# Side-chain changes in a minibinder for a DUF6314 family protein

The starting design was a 63-residue minibinder against a DUF6314 family protein from Gammaproteobacteria, whose sequence here may cover only one domain.

Target: MPRAAPSQINESAIIELRARLTDIRQLNFTAKPGPYSRTGWAGRGEARVQVSDDDDGLRFHESGEFTPAATGIAVAFRNVYRWVLHADHISLWHERFGRDAAVWLFDLVPTTPREMVAAKSHRCGDDRYDARLRVADEGFDLRWAIAGPRKDETLMYKYRP

Starting design: DKIDAMIKLIEKNEDDPGARKLLKILREKKKEGIDDFTVKVPLKIPFFPGGIPIEFELEIRRR

Backbone model:
């Protein structure tokens, strides 16, 4: 039995992820600064996730709280990510006030049937943003890595139903 | 002190206009001895990707 071609692996990974994306209802994450970080934003966050299946993509409307370790004070936040699924990749956008204000971050490309990586770092000024996604049985994990003159941050996002 | 801890955290990111606005409010509340308030500003959080300010709401309540 021949092994699947790379394009078939990409299609399988996208199909597997799409099913899990629509089921997401919650997010828990940690922010862990590395040795070169000057931000001080170590902490933990949690959010409720509302998923809308729109004509231009799937939107994660995230509403929750982040508690910086330095302060112990929970702060409320809202975020919106738009997931645009294609046959062999997923484009990820960060937006708050609709599609016209959206910022494209990168394309996620499959590396295995259950893992994806950012094909190219997103650059914002002198900062670089990378991501790695792993499909779980009931959701998925998204690891962010942020590097810059003052930044050395790792975020571990756990998205679950 | 909660306000002092927050000021120290936000001071690390003063190049963001939202951070500067938040610092001004926090310093004024501290000077006036106000320890029961809510403030809402658009703020760039260093680890949120895309550089877009998010709605940041801080609530300090007297115990």
């Amino acid at each position: 039995m021949p092994r699947a071609a790379p394009s078939q692996i990409n299609e399988s990974a996208i199909i597997e992820l799409r099913a899990r994306l629509t089921d997401i209802r919650q997010l828990n994450f940690t922010a862990k600064p590395g040795p070169y970080s000057r931000t001080g934003w170590a902490g933990r966050g949690e959010a409720r996730v509302q998923v809308s299946d729109d004509d231009d993509g799937l939107r994660f409307h995230e509403s929750g709280e982040f508690t910086p370790a330095a302060t112990g004070i929970a702060v409320a936040f809202r975020n919106v990510y738009r997931w645009v699924l294609h046959a062999d990749h997923i484009s990820l956008w960060h937006e708050r006030f609709g599609r016209d204000a959206a910022v494209w971050l990168f394309d996620l490309v499959p590396t295995t049937p259950r893992e994806m990586v950012a094909a190219k770092s997103h650059r914002c000024g002198d900062d670089r943003y990378d991501a790695r996604l792993r499909v779980a049985d009931e959701g998925f994990d998204l690891r962010w890595a942020i590097a810059g003159p003052r930044k050395d941050e790792t975020l571990m996002y756990k998205y679950r139903p | 002190d909660k306000i002092d801890a927050m000021i120290k955290l936000i001071e690390k990111n003063e190049d963001d206009p939202g951070a500067r606005k938040l610092l001004k409010i926090l310093r004024e509340k501290k000077k006036e001895g106000i320890d029961d308030f809510t403030v809402k500003v658009p703020l760039k959080i260093p680890f949120f990707p895309g550089g877009i300010p998010i709605e940041f709401e801080l609530e300090i309540r007297r115990r």

All structures and binding outcomes here were computed, and none was checked by experiment.

The binder's first helix lay across target T39, G40, W41, P68, T71 and I73. A binder loop set F47, F48 and P49 among aromatic target residues, including F29, F66, F77 and W144. The binder's second strand ran beside target V75 to R78, with a backbone hydrogen bond from binder E57 to target A76. A script chose the changes, making each variant from the running best.

## I54→V and R62→K

Binder I54, in the second strand, packed against target F77, while loop residue R62 had no lasting contact. The variant was about as likely to bind as the start, by the model, and was not kept. V54 only grazed target R78 and N79, and K62 stayed clear, suggesting that the isoleucine's packing contributed little.

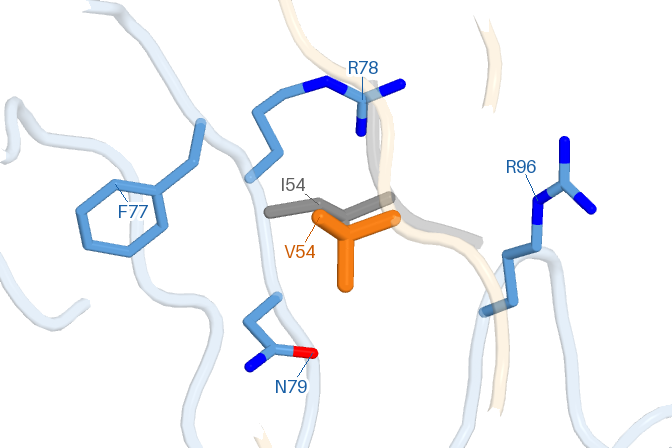
I54→V beside target F77, R78 and N79, with the old side chain gray, the new one orange and target residues blue. Dashes in these pictures mark polar contacts in a single prediction; the description keeps to bonds found in a majority of the models.

## E14→Q and F47→Q

Binder loop residue E14 made no steady contact, whereas F47 sat among target F29, A31, W41, F66 and L155. The predicted chance of binding hardly moved, and the start remained the running best. Q14 stayed off the target. Q47 retained some packing and hydrogen-bonded to target T39, E153 and the W41 backbone, which may have compensated for the missing ring.

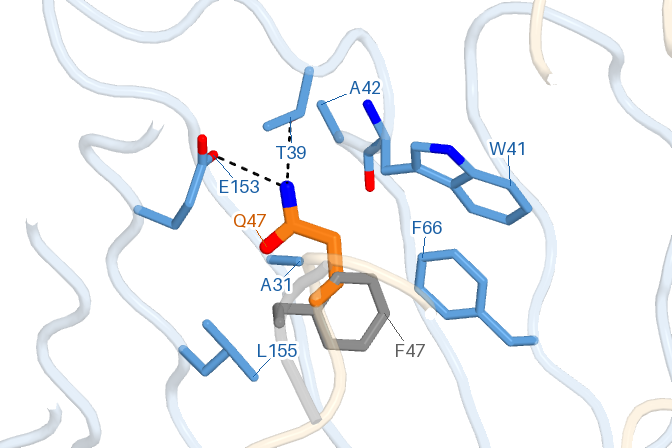
F47→Q among target T39, W41, F66 and E153.

## I52→Y, I54→Q and F56→I

Binder loop residue I52 lay against target H94, R96 and V103. In the strand, I54 touched target F77 and F56 touched target V75. By the model, this variant was more likely to bind, and it became the running best. Y52 packed against target R96, I56 still met V75, and Q54 hydrogen-bonded to target N79 and the R78 backbone. An amide plausibly suited that polar spot, although the three effects could not be separated.

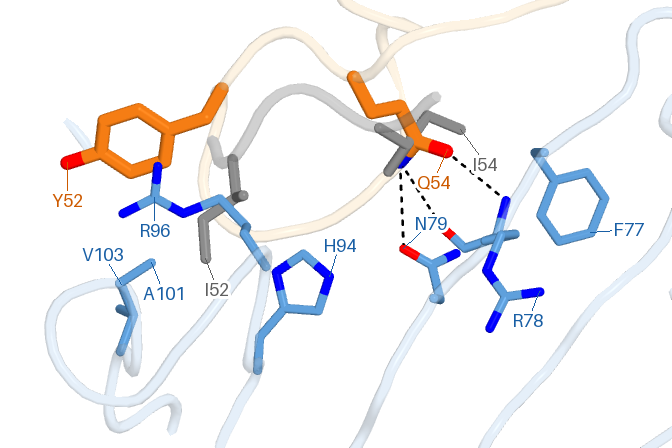
I54→Q and I52→Y near target R78, N79, H94 and R96.

## I45→A and Y52→E

In the binder's loop, I45 rested on target W41 and Y52 on target R96. The pair raised the predicted likelihood of binding and was carried forward. A45 left the interface, while E52 formed a salt bridge with target R96 and packed against V103. Binder F47 also gained target F77 and a backbone hydrogen bond to Y157. Charge pairing, a resettled loop or both could explain the gain.

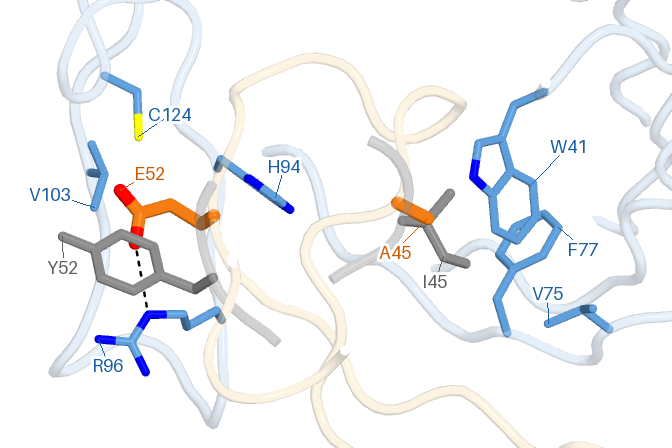
Y52→E and I45→A with target W41, R96 and V103.

## I60→M

Binder I60, further along the second strand, packed against target I73. Methionine left the design about as likely to bind, by the model, and was not adopted. It made the same contact, so either hydrophobic side chain seemed adequate.

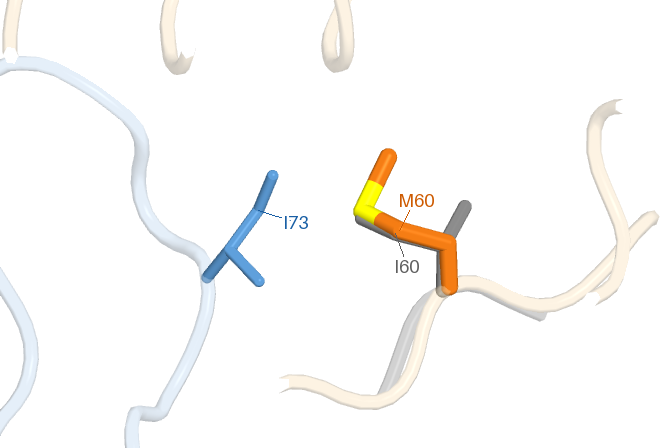
I60→M beside target I73.

## F48→I and E55→Q

Binder loop residue F48 by now packed against target F77 and N79, and strand residue E55 only brushed target A76 to R78. The model judged the variant more likely to bind, making it the running best. I48 kept the ring's partners, while Q55 formed a backbone hydrogen bond with target R78 and packed against F97. Binder P49 gained packing with target Y129 and I146, perhaps because its smaller neighbor let the loop settle.

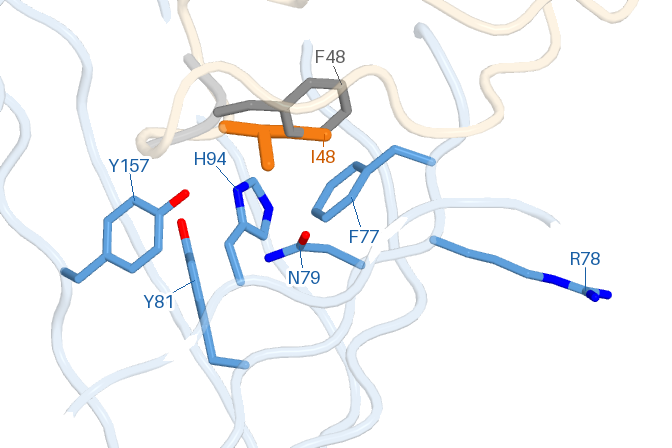
F48→I near target F77, N79 and Y81.

## I60→M again

The same change was tried on the new running best, where binder I60 still touched target I73. Binding was again predicted to be about equally likely, and isoleucine stayed. M60 simply took over the contact.

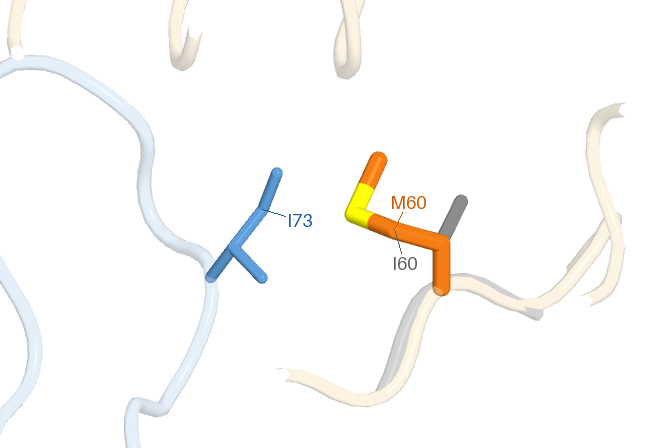
I60→M against target I73.

## K2→V, Q54→L and E57→F

Binder K2, in the helix, packed against target I73. Q54 hydrogen-bonded to target H94 and the E95 backbone, and E57 paired its backbone with target A76. This variant was far less likely to bind, by the model, and was dropped. V2 and F57 preserved their contacts, but L54 merely packed against target R96, and binder Q55 lost its backbone bond to target R78. Removing the amide was a plausible cause, though not an isolated one.

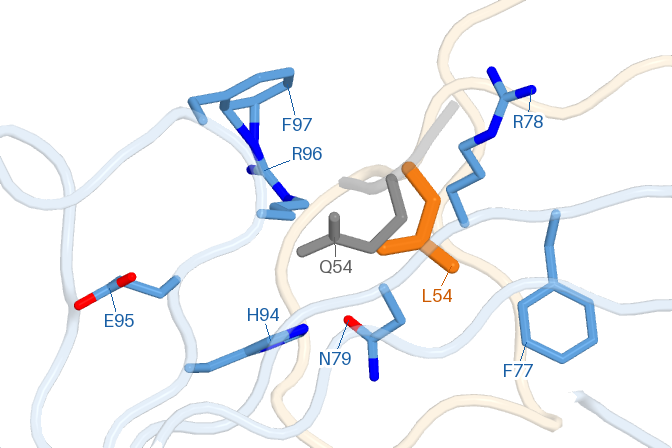
Q54→L near target N79, H94, E95 and R96.

## F47→Y and I56→L

Binder F47 sat among target F29, W41, F66 and F77, and I56 lay on target V75. The predicted likelihood of binding fell sharply, so neither change was kept. Y47 had the same partners and L56 added target F77, but the bond between binder Q55 and target R78 disappeared. Leucine may have disturbed the strand pairing, or the rigid ring may have placed its hydroxyl poorly; the contacts did not settle which.

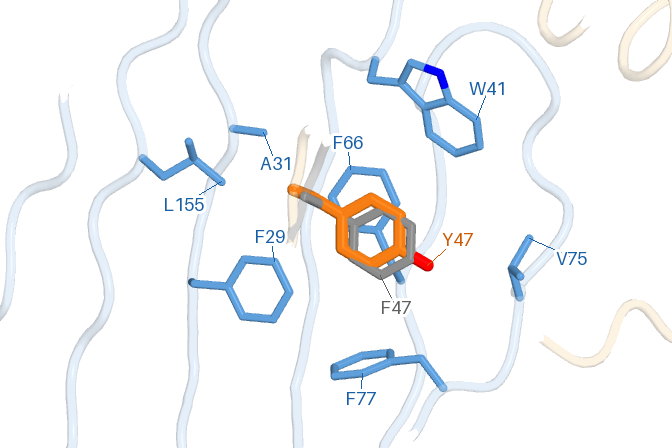
F47→Y among target F29, W41, F66 and F77.

## P49→N and L58→V

Binder P49 nestled among target Y129, W144, I146, L155 and Y157, with a backbone hydrogen bond to Y81. Strand residue L58 only skimmed target I73 to V75. The model rated the variant much less likely to bind, and it was discarded. V58 packed against target V75. N49 hydrogen-bonded to target H94 and Y157 but kept only W144 of its packing partners, and binder I48 lost its packing too. Proline probably both filled this hydrophobic patch and shaped the loop.

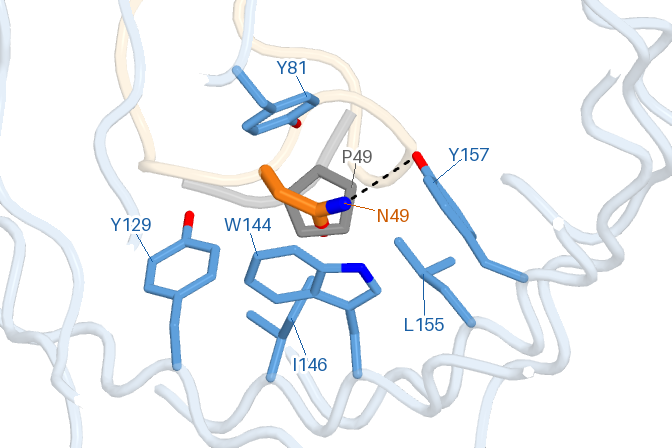
P49→N near target Y81, W144, I146 and Y157.

## K12→G, Q54→M and I56→M

Binder K12, in the helix, touched target T39 and hydrogen-bonded through its backbone to R150. Q54 bonded to target H94 and E95, and I56 met target V75. Together the changes made binding less likely, by the model, and were not retained. G12 kept only the backbone bond, M54 packed against target N79 without hydrogen bonds, and M56 added target W41. Binder Q55 again lost its bond to target R78, consistent with a less well anchored strand.

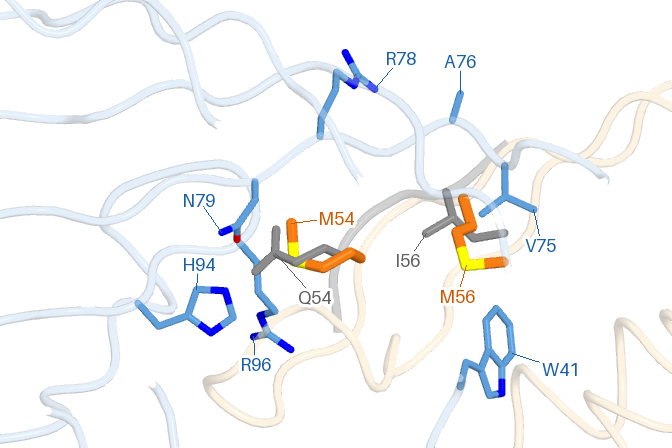
Q54→M and I56→M near target W41, V75, N79 and H94.

## Q55→E

Binder Q55 paired its backbone with target R78 and packed against F97. Restoring glutamate made no clear difference to the predicted chance of binding, and glutamine stayed. E55 only brushed the target strand. This pointed to F48→I as the main source of the earlier gain, and showed that losing the bond to target R78 could not alone explain the setbacks.

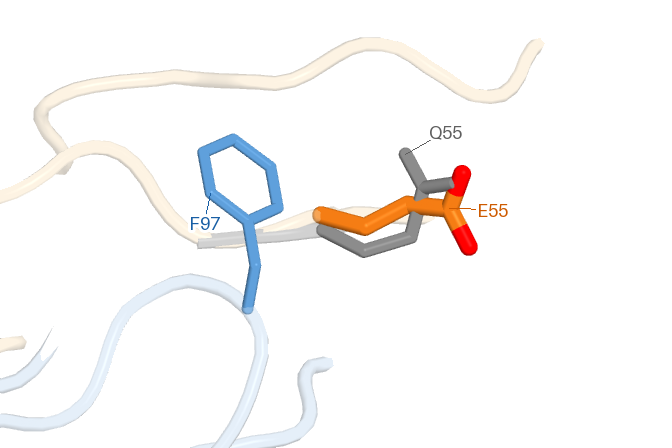
Q55→E beside target F97.

## L43→M

Binder L43, in the first strand, had no steady contact with the target. With methionine the design was more likely to bind, by the model, and became the running best. M43 packed against target W41. Binder K12 gained a hydrogen bond to the target G40 backbone, binder N13 one to target W41, and binder D15 a salt bridge with target R150. The flexible side chain probably fitted against the tryptophan and helped seat the helix.

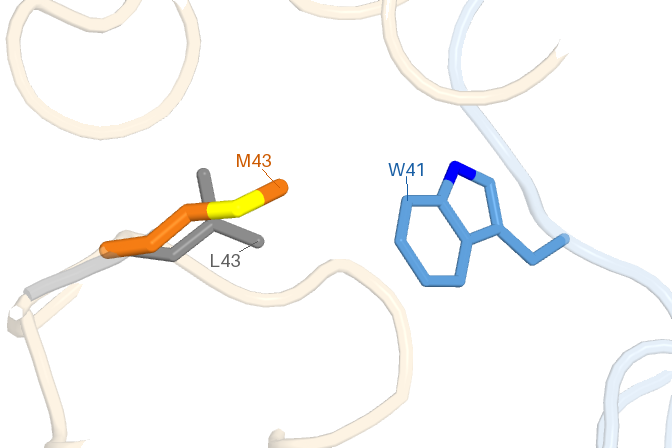
L43→M beside target W41.

## M6→L and G50→P

Binder M6, in the helix, packed against target T71 and I73, while loop residue G50 grazed target H94, L105, H122 and Y129. Binding became far less likely in the prediction, and the variant was set aside. L6 kept its partners and P50 packed against target H94, L105 and Y129, but binder K12 and N13 lost hydrogen bonds to target T39 to W41. Proline may have strained the turn, or leucine may have shifted the helix.

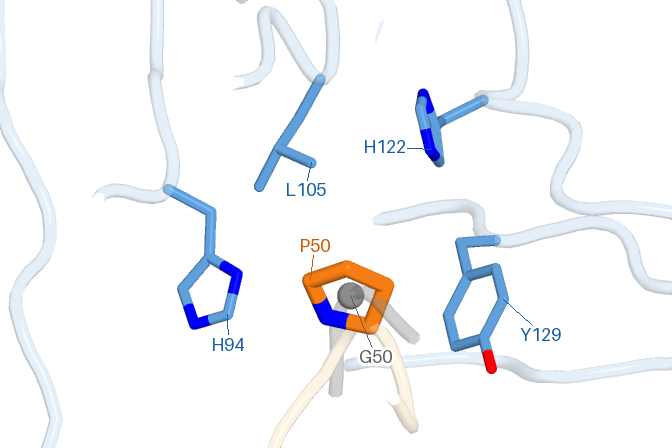
G50→P among target H94, L105, H122 and Y129.

## L9→F, G51→M and E57→F

Binder L9, in the helix, lay on target W41, P68 and T71. G51 in the loop lightly met target H94 and Y129, and E57 paired with target A76. By the model, the variant was much less likely to bind, and it was rejected. Each larger residue added packing: F9 with target A70, M51 with V103 and C124, and F57 with A76 and R78. However, binder P42 and P53 lost their contacts with target F97, suggesting that the bulk displaced other parts of the interface.

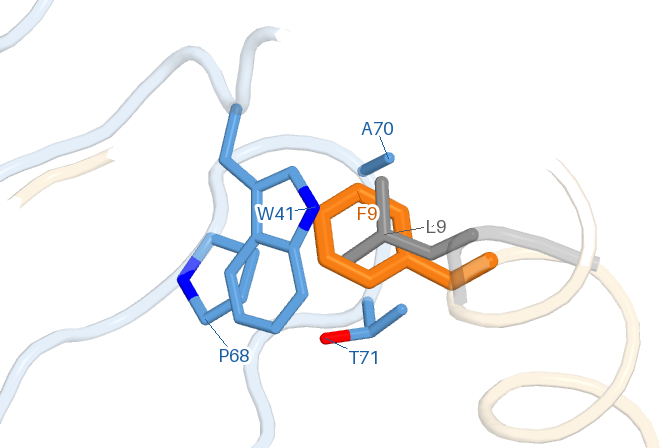
L9→F near target W41, P68, A70 and T71.

## M43→Q and E57→Q

Binder M43 rested on target W41, and E57 made its backbone bond with target A76. The predicted chance of binding dropped steeply, leaving the running best in place. The binder shifted on the target, Q43 left W41, and binder K12 and N13 lost their hydrogen bonds to target G40 and W41. Q57 kept its backbone bond. Losing the methionine's packing was a likely factor, but every variant replacing E57 had also fared much worse, so its charge may have mattered.

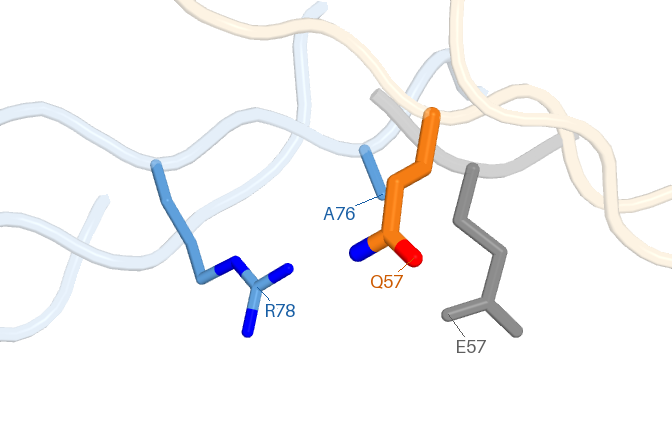
E57→Q beside target A76 and R78.

## I48→T, P49→D and E52→D

In the binder's loop, I48 touched target F77 and N79, P49 lay among target W144, I146, L155 and Y157, and E52 formed its salt bridge with target R96. The model found this variant far less likely to bind, and it was abandoned. T48 and D52 made only glancing contacts. D49 hydrogen-bonded to target Y81 and Y129 but lost much of the proline's packing. A charge probably suited that hydrophobic patch poorly, and aspartate at 52 seemed too short to hold the salt bridge.

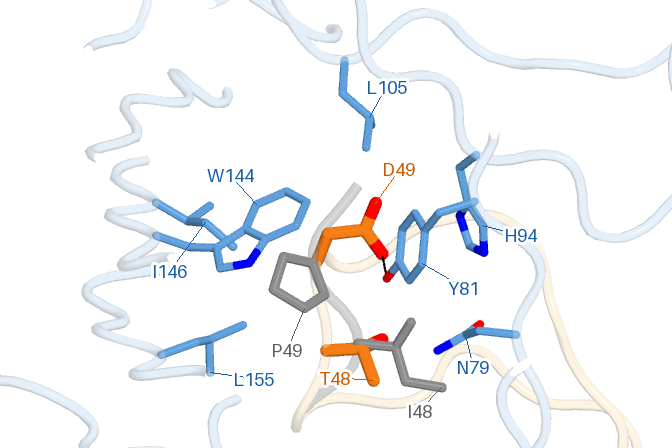
P49→D and I48→T near target N79, Y81, W144 and L155.

## A5→D and E59→W

Binder A5, in the helix, touched target T71, and strand residue E59 only grazed target I73. The variant was about as likely to bind as the running best, by the model, and was not kept. D5 and W59 made the same contacts as before, suggesting tolerant positions at the interface's edge.

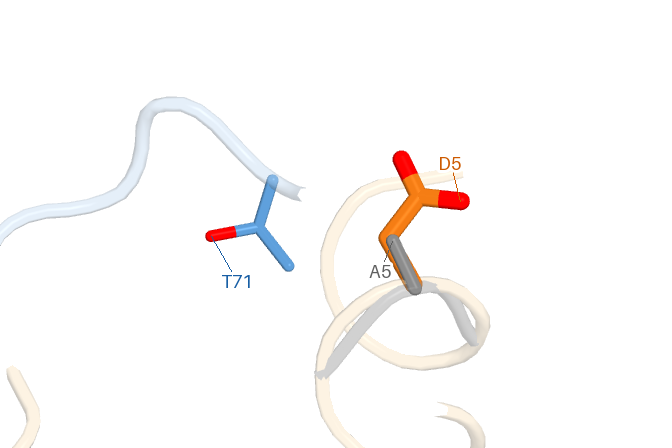
A5→D beside target T71.

## What this target wants from a binder

The best design overall came from the L43→M variant. Relative to the start, it carried L43→M, I45→A, F48→I, I52→E, I54→Q, E55→Q and F56→I. By the model it was far more likely to bind, and its interface was predicted with confidence.

Final design: DKIDAMIKLIEKNEDDPGARKLLKILREKKKEGIDDFTVKVPMKAPFIPGGEPQQIELEIRRR

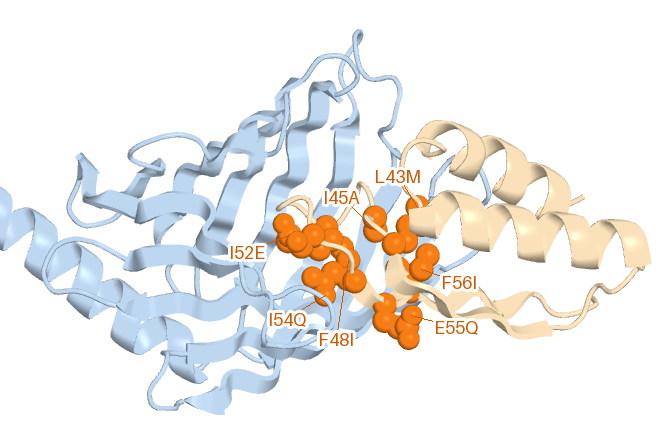
The final complex, with the target pale blue, the binder pale orange and side chains that differ from the start as orange spheres.

The predictions favored a largely hydrophobic binder loop: F47 among target F29, W41, F66 and F77, isoleucine at 48, and P49 against target W144, I146, L155 and Y157. Glutamine at 47 was tolerated in the starting design. Around target W41, they favored methionine at binder 43, the clearest single gain, alongside binder L9, I10 and the hydrogen-bonding K12 and N13.

Beyond the loop's tip, the predictions favored polar partners: glutamate at binder 52 to reach target R96, and glutamine at 54 for target N79, H94 and E95. The strand did best with isoleucine at binder 56 on target V75 and E57 paired with target A76. Binder positions 5, 55, 59 and 60 tolerated the alternatives tried.

The predictions disfavored variants with polar residues at binder 43 or 49, leucine or methionine at 54 or 56, tyrosine at 47, or replacements for G50, G51 or E57. Each came with other changes, so these were warnings rather than isolated effects. Added bulk was also a poor guide, since several variants gained packing yet were predicted to be much less likely to bind.